Side-chain changes in a nanobody modelled against a DUF6985 domain-containing protein

The nanobody covers a surface of strands, flanking loops and a short helical stretch on its target, a DUF6985 domain-containing protein from Coriobacteriia. Charged, polar and hydrophobic side chains all lie within this site. Structures and outcomes alike come from a model's prediction of the interface, and none has been confirmed by experiment.

Target sequence: MSKVDKTIWGRKLQLKVIYDCFEDEKIAPSQEKALSSFLGDCPEVELSLASLKNYCEKHSAGKIKADDIDNVYKYVVPRSIFVMRKPKGAVALLCDFKFDIEHGIAIVFKDGRLESITTQNAVM

Starting nanobody: QVQLVESGGGLVQPGGRLRLSCAASGFTSSINFMQWYRQSPGTERELVAAIIWRSGSTDYGDSVKGRFTISRDNAKTTVYLEMNSLKPEDTATYYCSAFNPEGKYWGRGTQVTVSS

The predicted pose of the binder on its target:
């Protein structure tokens, strides 16, 4: 299991890379391309911050407001990159989530654009 | 070393029943969730069922909802798939998967064949 460095929301992180493959299945060329694109210049990661803050508010049971979040790392901590097989070109940034430890957060980027913010089990 | 071992597959007639088991071992961290997938030749794999390990919350693919039930045995670290009202379209290799902070793991699969 390899790790990669990436700066996310102003913090340099070391993230585990998880490929969506069966045990006997090879990494697809589309998966390699998706990871390379995500690790390169992907400004949508920084742009996703507003959407992520709204997600935090929605799932906080009224405890926080999106506009009051100045340090998203209090609530969301990226841990790994899940390189999806389907849809092609998609990766999910898998994060711990303070308000839902069991489901976490998956931030899905497809072709360099934010696709969705959801639970980890919804995308894995 | 992590292992997922599926069992319980076989040949069954339409309308029949099967129960699959997946025994997990070798995990050093808690399992977050476990899933069943299936794949027929020439198709992409399909999520069949999922269970969140701590809460027991379940989810199902649309094609099996109401017919299949996923459950778990925490003490044995085992997940089950009870399959009822089986159809020829359910014929596939069924794979167990597990996710924890260290990665996503797969079993080798067990064959289910629904045929008259």
């Amino acid at each position: 299991m390899s790790k990669v460095d990436k700066t996310i929301w102003g913090r340099k992180l070391q993230l585990k890379v998880i490929y969506d493959c069966f045990e006997d299945e090879k990494i697809a060329p589309s998966q390699e391309k998706a990871l390379s694109s995500f690790l390169g210049d992907c400004p949508e990661v920084e742009l996703s911050l507003a959407s992520l803050k709204n997600y935090c508010e929605k799932h906080s049971a009224g405890k926080i407001k999106a506009d009051d979040i100045d340090n998203v790392y209090k609530y969301v901590v990226p841990r790994s990159i899940f390189v999806m097989r389907k849809p092609k070109g998609a990766v999910a940034l898998l994060c711990d989530f303070k308000f839902d430890i069991e489901h976490g957060i998956a931030i899905v980027f497809k072709d360099g654009r934010l696709e969705s913010i959801t639970t980890q089990n919804a995308v894995m | 070393q992590v292992q997922l071992v599926e069992s319980g597959g076989g040949l069954v007639q339409p309308g029949g029943r099967l129960r699959l088991s997946c025994a997990a071992s070798g995990f050093t961290s808690s399992i977050n969730f476990m899933q069943w997938y299936r794949q027929s030749p020439g198709t992409e794999r399909e999520l069949v069922a999922a269970i969140i390990w701590r809460s027991g919350s379940t989810d199902y693919g649309d094609s099996v909802k109401g017919r299949f039930t996923i459950s778990r045995d925490n003490a044995k670290t085992t997940v089950y798939l009870e399959m009822n009202s089986l159809k020829p379209e359910d014929t596939a290799t069924y794979y167990c998967s597990a996710f924890n902070p260290e990665g996503k793991y797969w079993g080798r699969g067990t064959q289910v064949t629904v045929s008259s």

Numbering is sequential along each chain and follows no antibody scheme. Each design is compared with the parent sequence, meaning the best one up to that point.

(1) The change p.Ala50Arg is favored by the calculation. In CDR2, Ala50 has no lasting contact, whereas the much longer arginine reaches the target's helical Asn121. In the binder framework, Glu44 gains a salt bridge to target Arg85 and Trp106 meets target Glu23, while binder Lys104 and Arg108 lose target Met124 and Glu23, respectively. Arg50 enters the parent sequence.

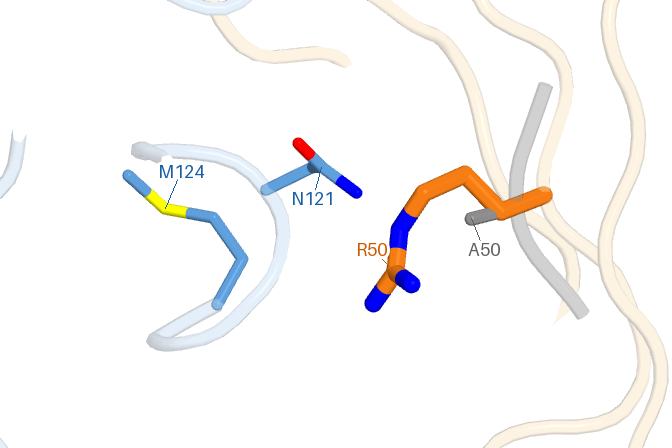
The change p.Ala50Arg beside target Asn121 and Met124, with the old side chain gray, the new one orange and target residues blue. Only one of the repeated predictions is pictured each time, with dashes for its possible hydrogen bonds; the description keeps to bonds found in a majority of the models.

(2) With p.Arg50Lys, the design is strongly disfavored. Arg50 lies against target Asn121, but the lysine variant cannot be placed reliably on the target. Positive charge alone therefore seems insufficient, and arginine's flat guanidinium group may suit the asparagine amide better.

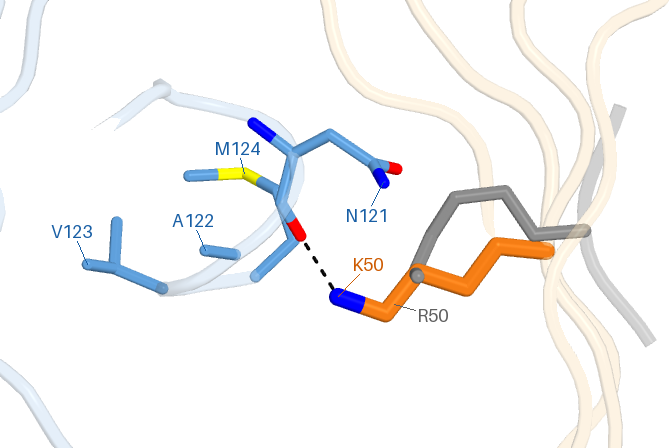
The change p.Arg50Lys with target Asn121, Ala122, Val123 and Met124.

(3) The calculation disfavors p.Phe33Gln/p.Ser55Asn. Phe33 in CDR1 rests on target Asn121 and Met124, while glutamine only grazes Asn121. In CDR2, Asn55 turns a marginal contact with target Glu102 into a hydrogen bond. Binder Lys104 also bonds to the target Met124 backbone, but binder Phe99 leaves target Leu94. Lost hydrophobic packing may outweigh the polar gains.

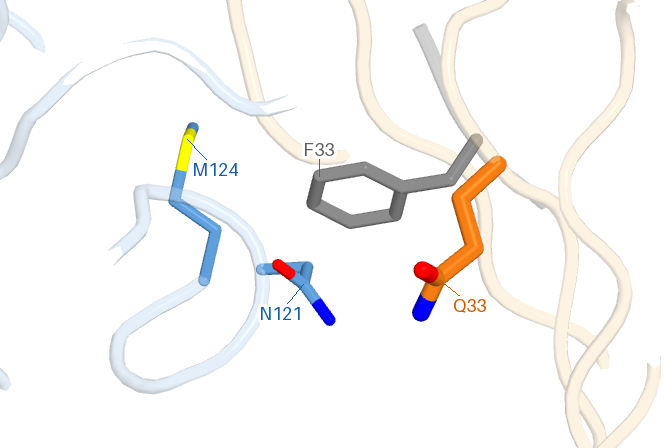
The change p.Phe33Gln with target Asn121 and Met124.

(4) The CDR3 change p.Glu102Tyr is disfavored. Binder Glu102 lies along target Lys16, a strand residue, and forms a salt bridge with it. Tyrosine only brushes target Lys16 and Ile18. Removal of the charge pair probably explains the result, despite a new contact between binder Phe33 and target Gln120.

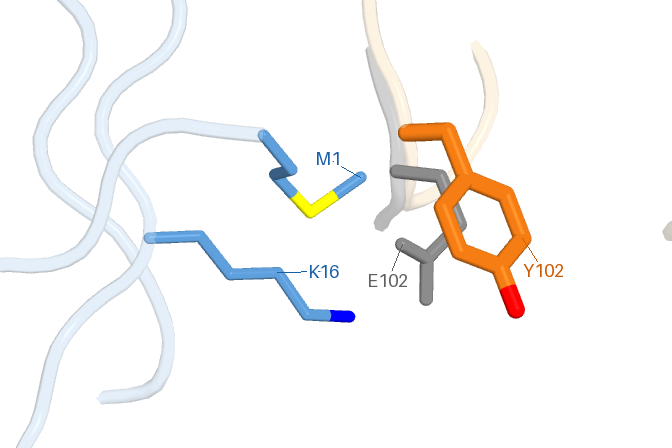
The change p.Glu102Tyr with target Met1 and Lys16.

(5) The combination p.Phe33Ala/p.Arg54Ser/p.Lys104Leu is disfavored by the calculation. Ala33 is too short to reach target Asn121 and Met124. In CDR3, Leu104 retains target Phe82 but cannot form lysine's salt bridge to target Asp20. Ser54 in CDR2 adds a faint contact with target Glu102, where arginine had no steady partner. Several contacts shift elsewhere, and no single change can be blamed.

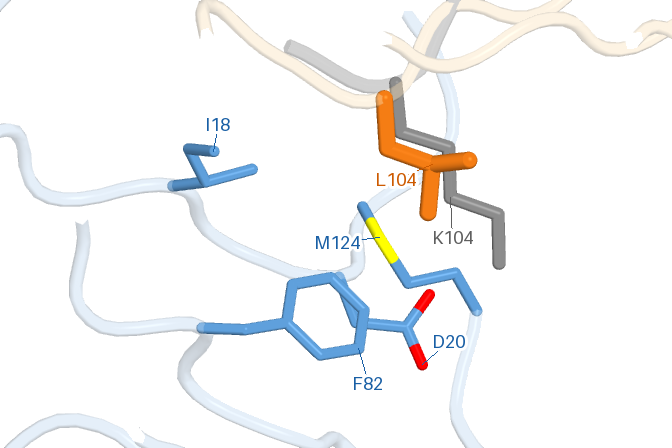
The change p.Lys104Leu with target Ile18, Asp20, Phe82 and Met124.

(6) The design carrying p.Arg54Tyr/p.Glu102Tyr/p.Lys104Trp is heavily disfavored. It removes the binder charges that pair with target Lys16 and Asp20 and introduces three bulky rings. No dependable complex is predicted, so contacts cannot show why it fares so poorly.

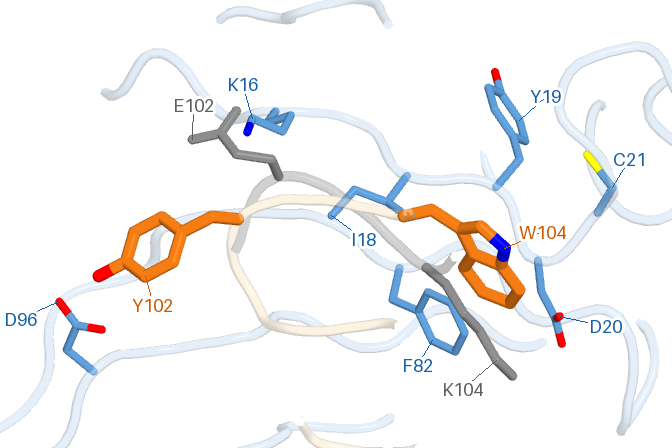
The changes p.Lys104Trp/p.Glu102Tyr among target residues including Lys16, Asp20 and Phe82.

(7) For p.Phe33Leu/p.Lys104Arg, the calculation favors the parent sequence. Leu33 keeps target Asn121 but loses Met124, and Arg104 keeps the salt bridge to target Asp20 but loses Phe82. Each change preserves the broad character of its side chain yet sheds a hydrophobic contact, and either loss could contribute.

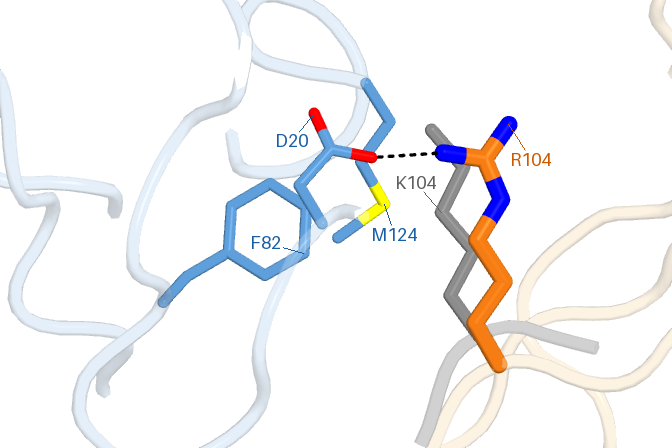
The change p.Lys104Arg with target Asp20, Phe82 and Met124.

(8) The changes p.Arg50Ala/p.Glu102Gly/p.Lys104Leu are strongly disfavored. They take away the side chain that reaches target Asn121 and the charged partners of target Lys16 and Asp20. The variant's placement is uncertain, so the cost of each loss is unknown.

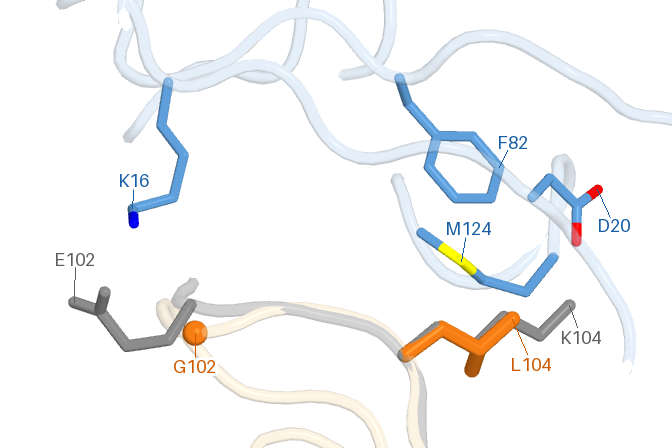
The changes p.Lys104Leu/p.Glu102Gly laid onto the parent's pose, with target Lys16, Asp20, Phe82 and Met124.

(9) With p.Asn32Tyr/p.Asn100Ser/p.Lys104Arg, the design is disfavored by a wide margin. In the parent, Asn32 in CDR1 and Asn100 in CDR3 only skim target Gln120 and Ile18, respectively, while Lys104 engages target Asp20 and Phe82. The variant yields no trustworthy arrangement, leaving the result unexplained by contacts.

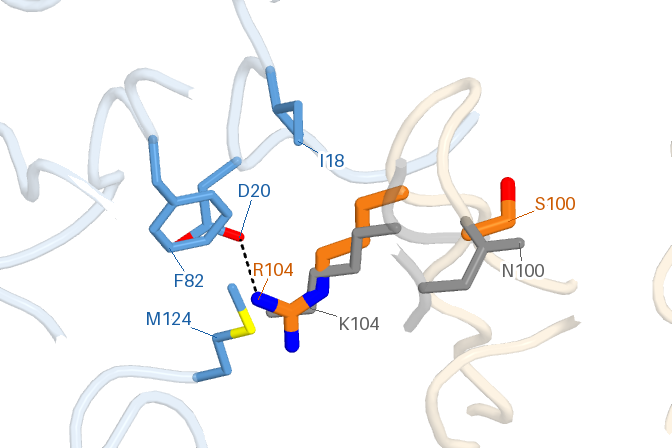
The changes p.Lys104Arg/p.Asn100Ser with target Ile18, Asp20, Phe82 and Met124.

(10) The pair p.Arg50Ala/p.Glu102Gly is strongly disfavored by the calculation. The side chains that meet target Asn121 and Lys16 are gone, and no reliable complex emerges. Binder Lys104 is intact here, so these two changes suffice for a large setback without the leucine of design 8. Glycine may also loosen CDR3.

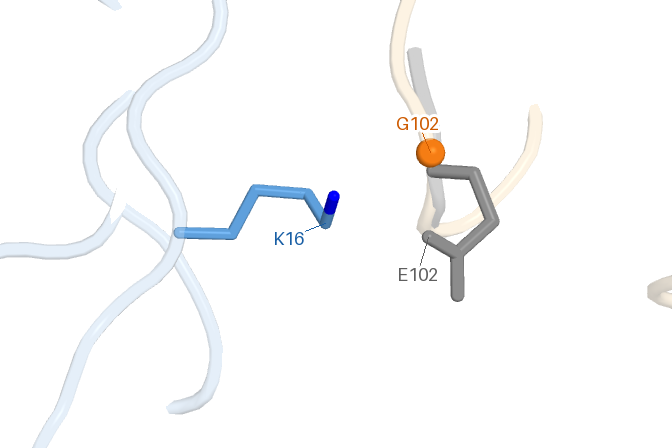
The change p.Glu102Gly laid onto the parent's pose, with target Lys16.

(11) The design with p.Ser55Gly/p.Phe99Tyr is disfavored. Binder position 55 stays in marginal contact with target Glu102. In CDR3, Phe99 sits against target Ile18, Leu94 and Met124, and tyrosine loses Ile18. An added hydroxyl plausibly suits this nonpolar patch poorly, although its effect is not isolated.

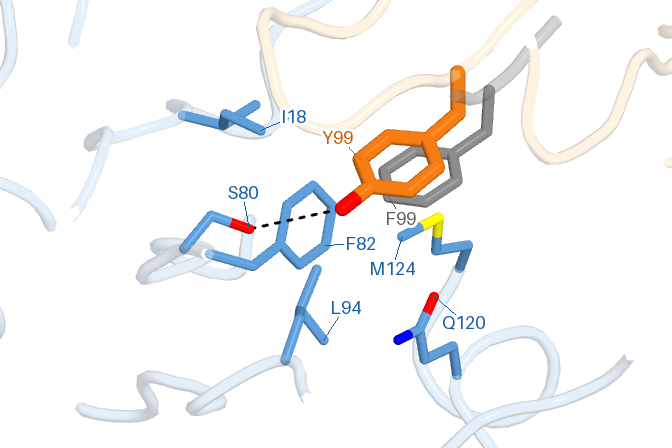
The change p.Phe99Tyr among target residues including Ile18, Leu94 and Met124.

(12) Combining p.Phe33Leu/p.Ser55Asp gives a heavily disfavored design whose position on the target is unresolved. Leucine replaces the ring that covers target Asn121 and Met124, and aspartate puts a negative charge where serine approaches target Glu102. Repulsion between the two acids is a possible cause.

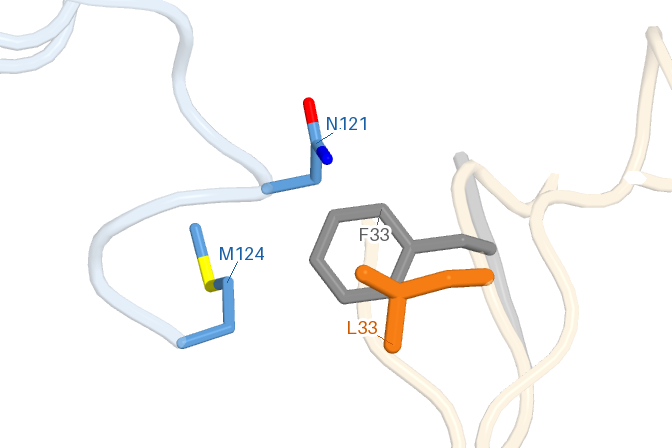
The change p.Phe33Leu with target Asn121 and Met124.

(13) The adjacent changes p.Phe99Tyr/p.Asn100Phe are strongly disfavored. In the parent, Phe99 covers target Ile18, Leu94 and Met124, with Asn100 at the edge of Ile18. A hydroxyl and a second ring may crowd this part of CDR3, but the predicted complex is too uncertain to tell. The parent sequence still carries only p.Ala50Arg.

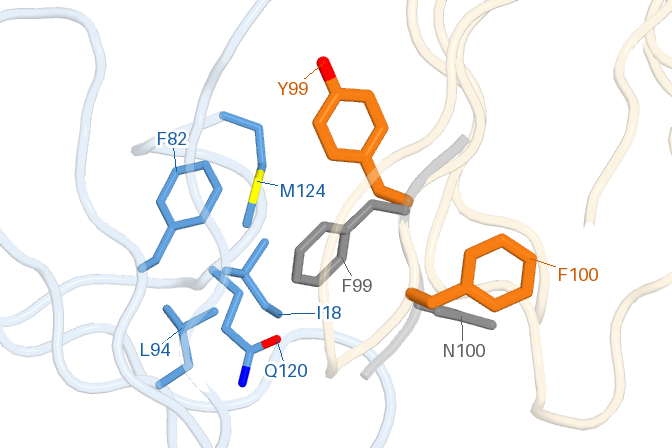
The changes p.Phe99Tyr/p.Asn100Phe laid onto the parent's pose, near target Ile18, Leu94 and Met124.

(14) The combination p.Ile52Phe/p.Pro101His/p.Lys104Phe is strongly favored by the calculation. In CDR2, Phe52 keeps isoleucine's contacts with target Glu102 and His103 and extends to Asn121. In CDR3, Pro101 only grazes target Lys16 and Ile18, whereas histidine rests against target Arg79 and hydrogen bonds to it. Phe104 gives up a salt bridge but lies across target Asp20, Phe82 and Met124. In the binder framework, Arg45 now pairs with target Asp20 and Tyr95 meets target Phe22, while Glu44 and Trp106 lose target Arg85 and Glu23, respectively. Broader packing, with the aspartate still paired, may explain the gain, though no change can be credited alone. All three join the parent sequence.

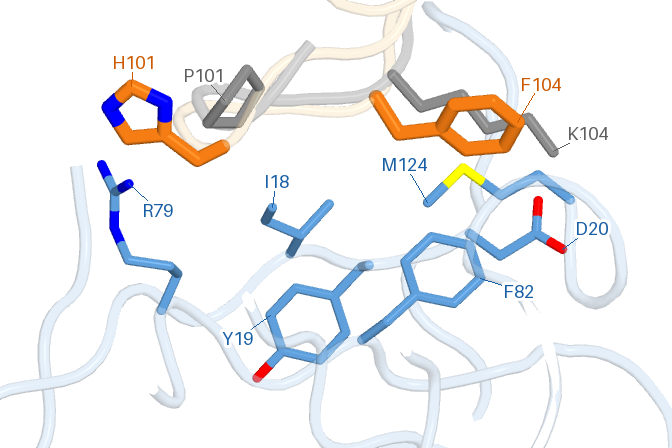
The changes p.Lys104Phe/p.Pro101His among target residues including Asp20, Arg79, Phe82 and Met124.

(15) With p.Phe33Leu/p.Ser55Gly, the design is favored. Leu33 releases target Asn121 but holds Met124, the reverse of design 7. Gly55 replaces serine's hydrogen bond to target Glu102 with one from its backbone, and binder Ser57 adds another, perhaps because glycine lets CDR2 curve around the acid. Binder Arg45 gains a bond to the target Met124 backbone, though it nears the like-charged target Arg85. Both changes appear earlier in disfavored designs, so their value seems to depend on the surrounding sequence. Both are carried forward.

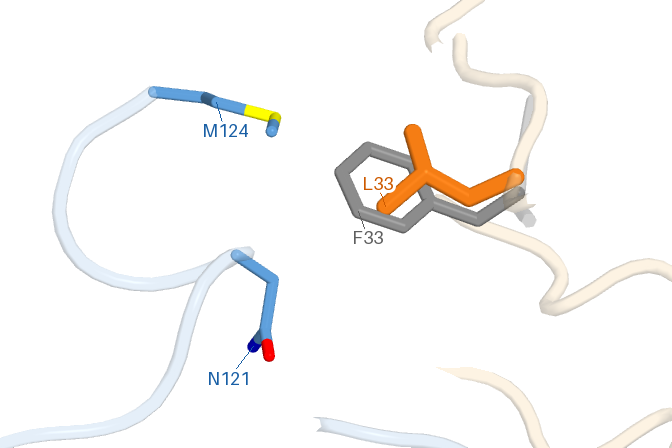
The change p.Phe33Leu beside target Asn121 and Met124.

(16) The pair p.Phe52Leu/p.Glu102Ile is disfavored by the calculation. Like phenylalanine, Leu52 touches target Glu102, His103 and Asn121. Binder Glu102 only skims target Lys16 and Ile18 in this parent, and isoleucine settles against Lys16, so the local contacts do not explain the outcome. Elsewhere, binder Leu33 moves from target Met124 to Asn121 and binder Arg45 loses its bond to Met124, which may matter, although binder Tyr37 gains packing there.

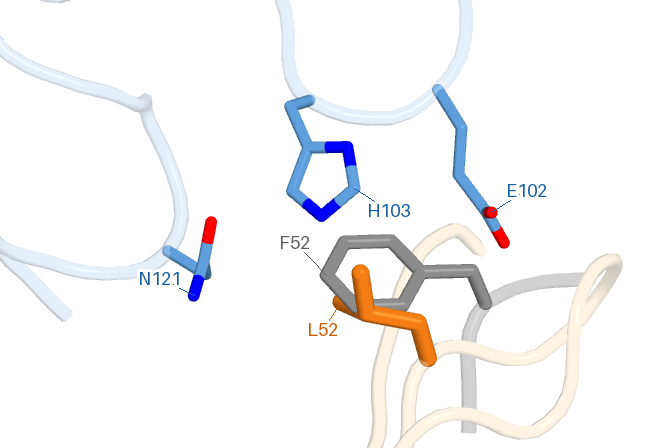
The change p.Phe52Leu with target Glu102, His103 and Asn121.

Design 15 is the best overall. It carries p.Phe33Leu/p.Ala50Arg/p.Ile52Phe/p.Ser55Gly/p.Pro101His/p.Lys104Phe, has a confidently predicted interface and is strongly favored over the starting nanobody.

Final sequence: QVQLVESGGGLVQPGGRLRLSCAASGFTSSINLMQWYRQSPGTERELVARIFWRGGSTDYGDSVKGRFTISRDNAKTTVYLEMNSLKPEDTATYYCSAFNHEGFYWGRGTQVTVSS

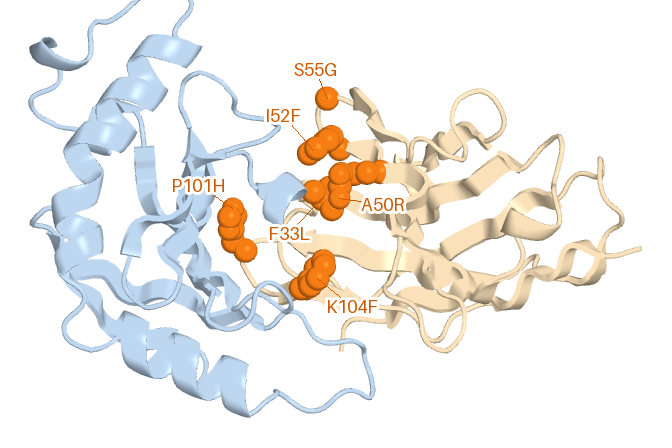
The final complex, with the target pale blue, the binder pale orange and side chains that differ from the start as orange spheres.

Against this target, the predictions favor nonpolar cover for target Phe82, Leu94 and Met124, supplied by binder Phe99, Phe104 and Leu33. Around target Asn121 they favor arginine at binder position 50, the only gain traced to a single change, accompanied by phenylalanine at 52. In the final model, binder His101 lies against target Arg79 and hydrogen bonds to target Ser80 and Gln120, while the backbone of binder Gly55, Gly56 and Ser57 holds target Glu102. The unchanged binder framework also carries part of the interface: Tyr37 bonds to the target Met124 backbone, Glu44 and Arg45 pair with target Lys86 and Asp20, respectively, and Tyr95 and Trp106 rest on target Phe22.

In the binder, the predictions disfavor lysine at 50, and tyrosine at 102 where glutamate pairs with target Lys16. With less certainty, because these changes come in combinations, they also argue against alanine or glutamine at 33, leucine at 52, aspartate at 55, tyrosine at 99, and leucine, arginine or tryptophan at 104.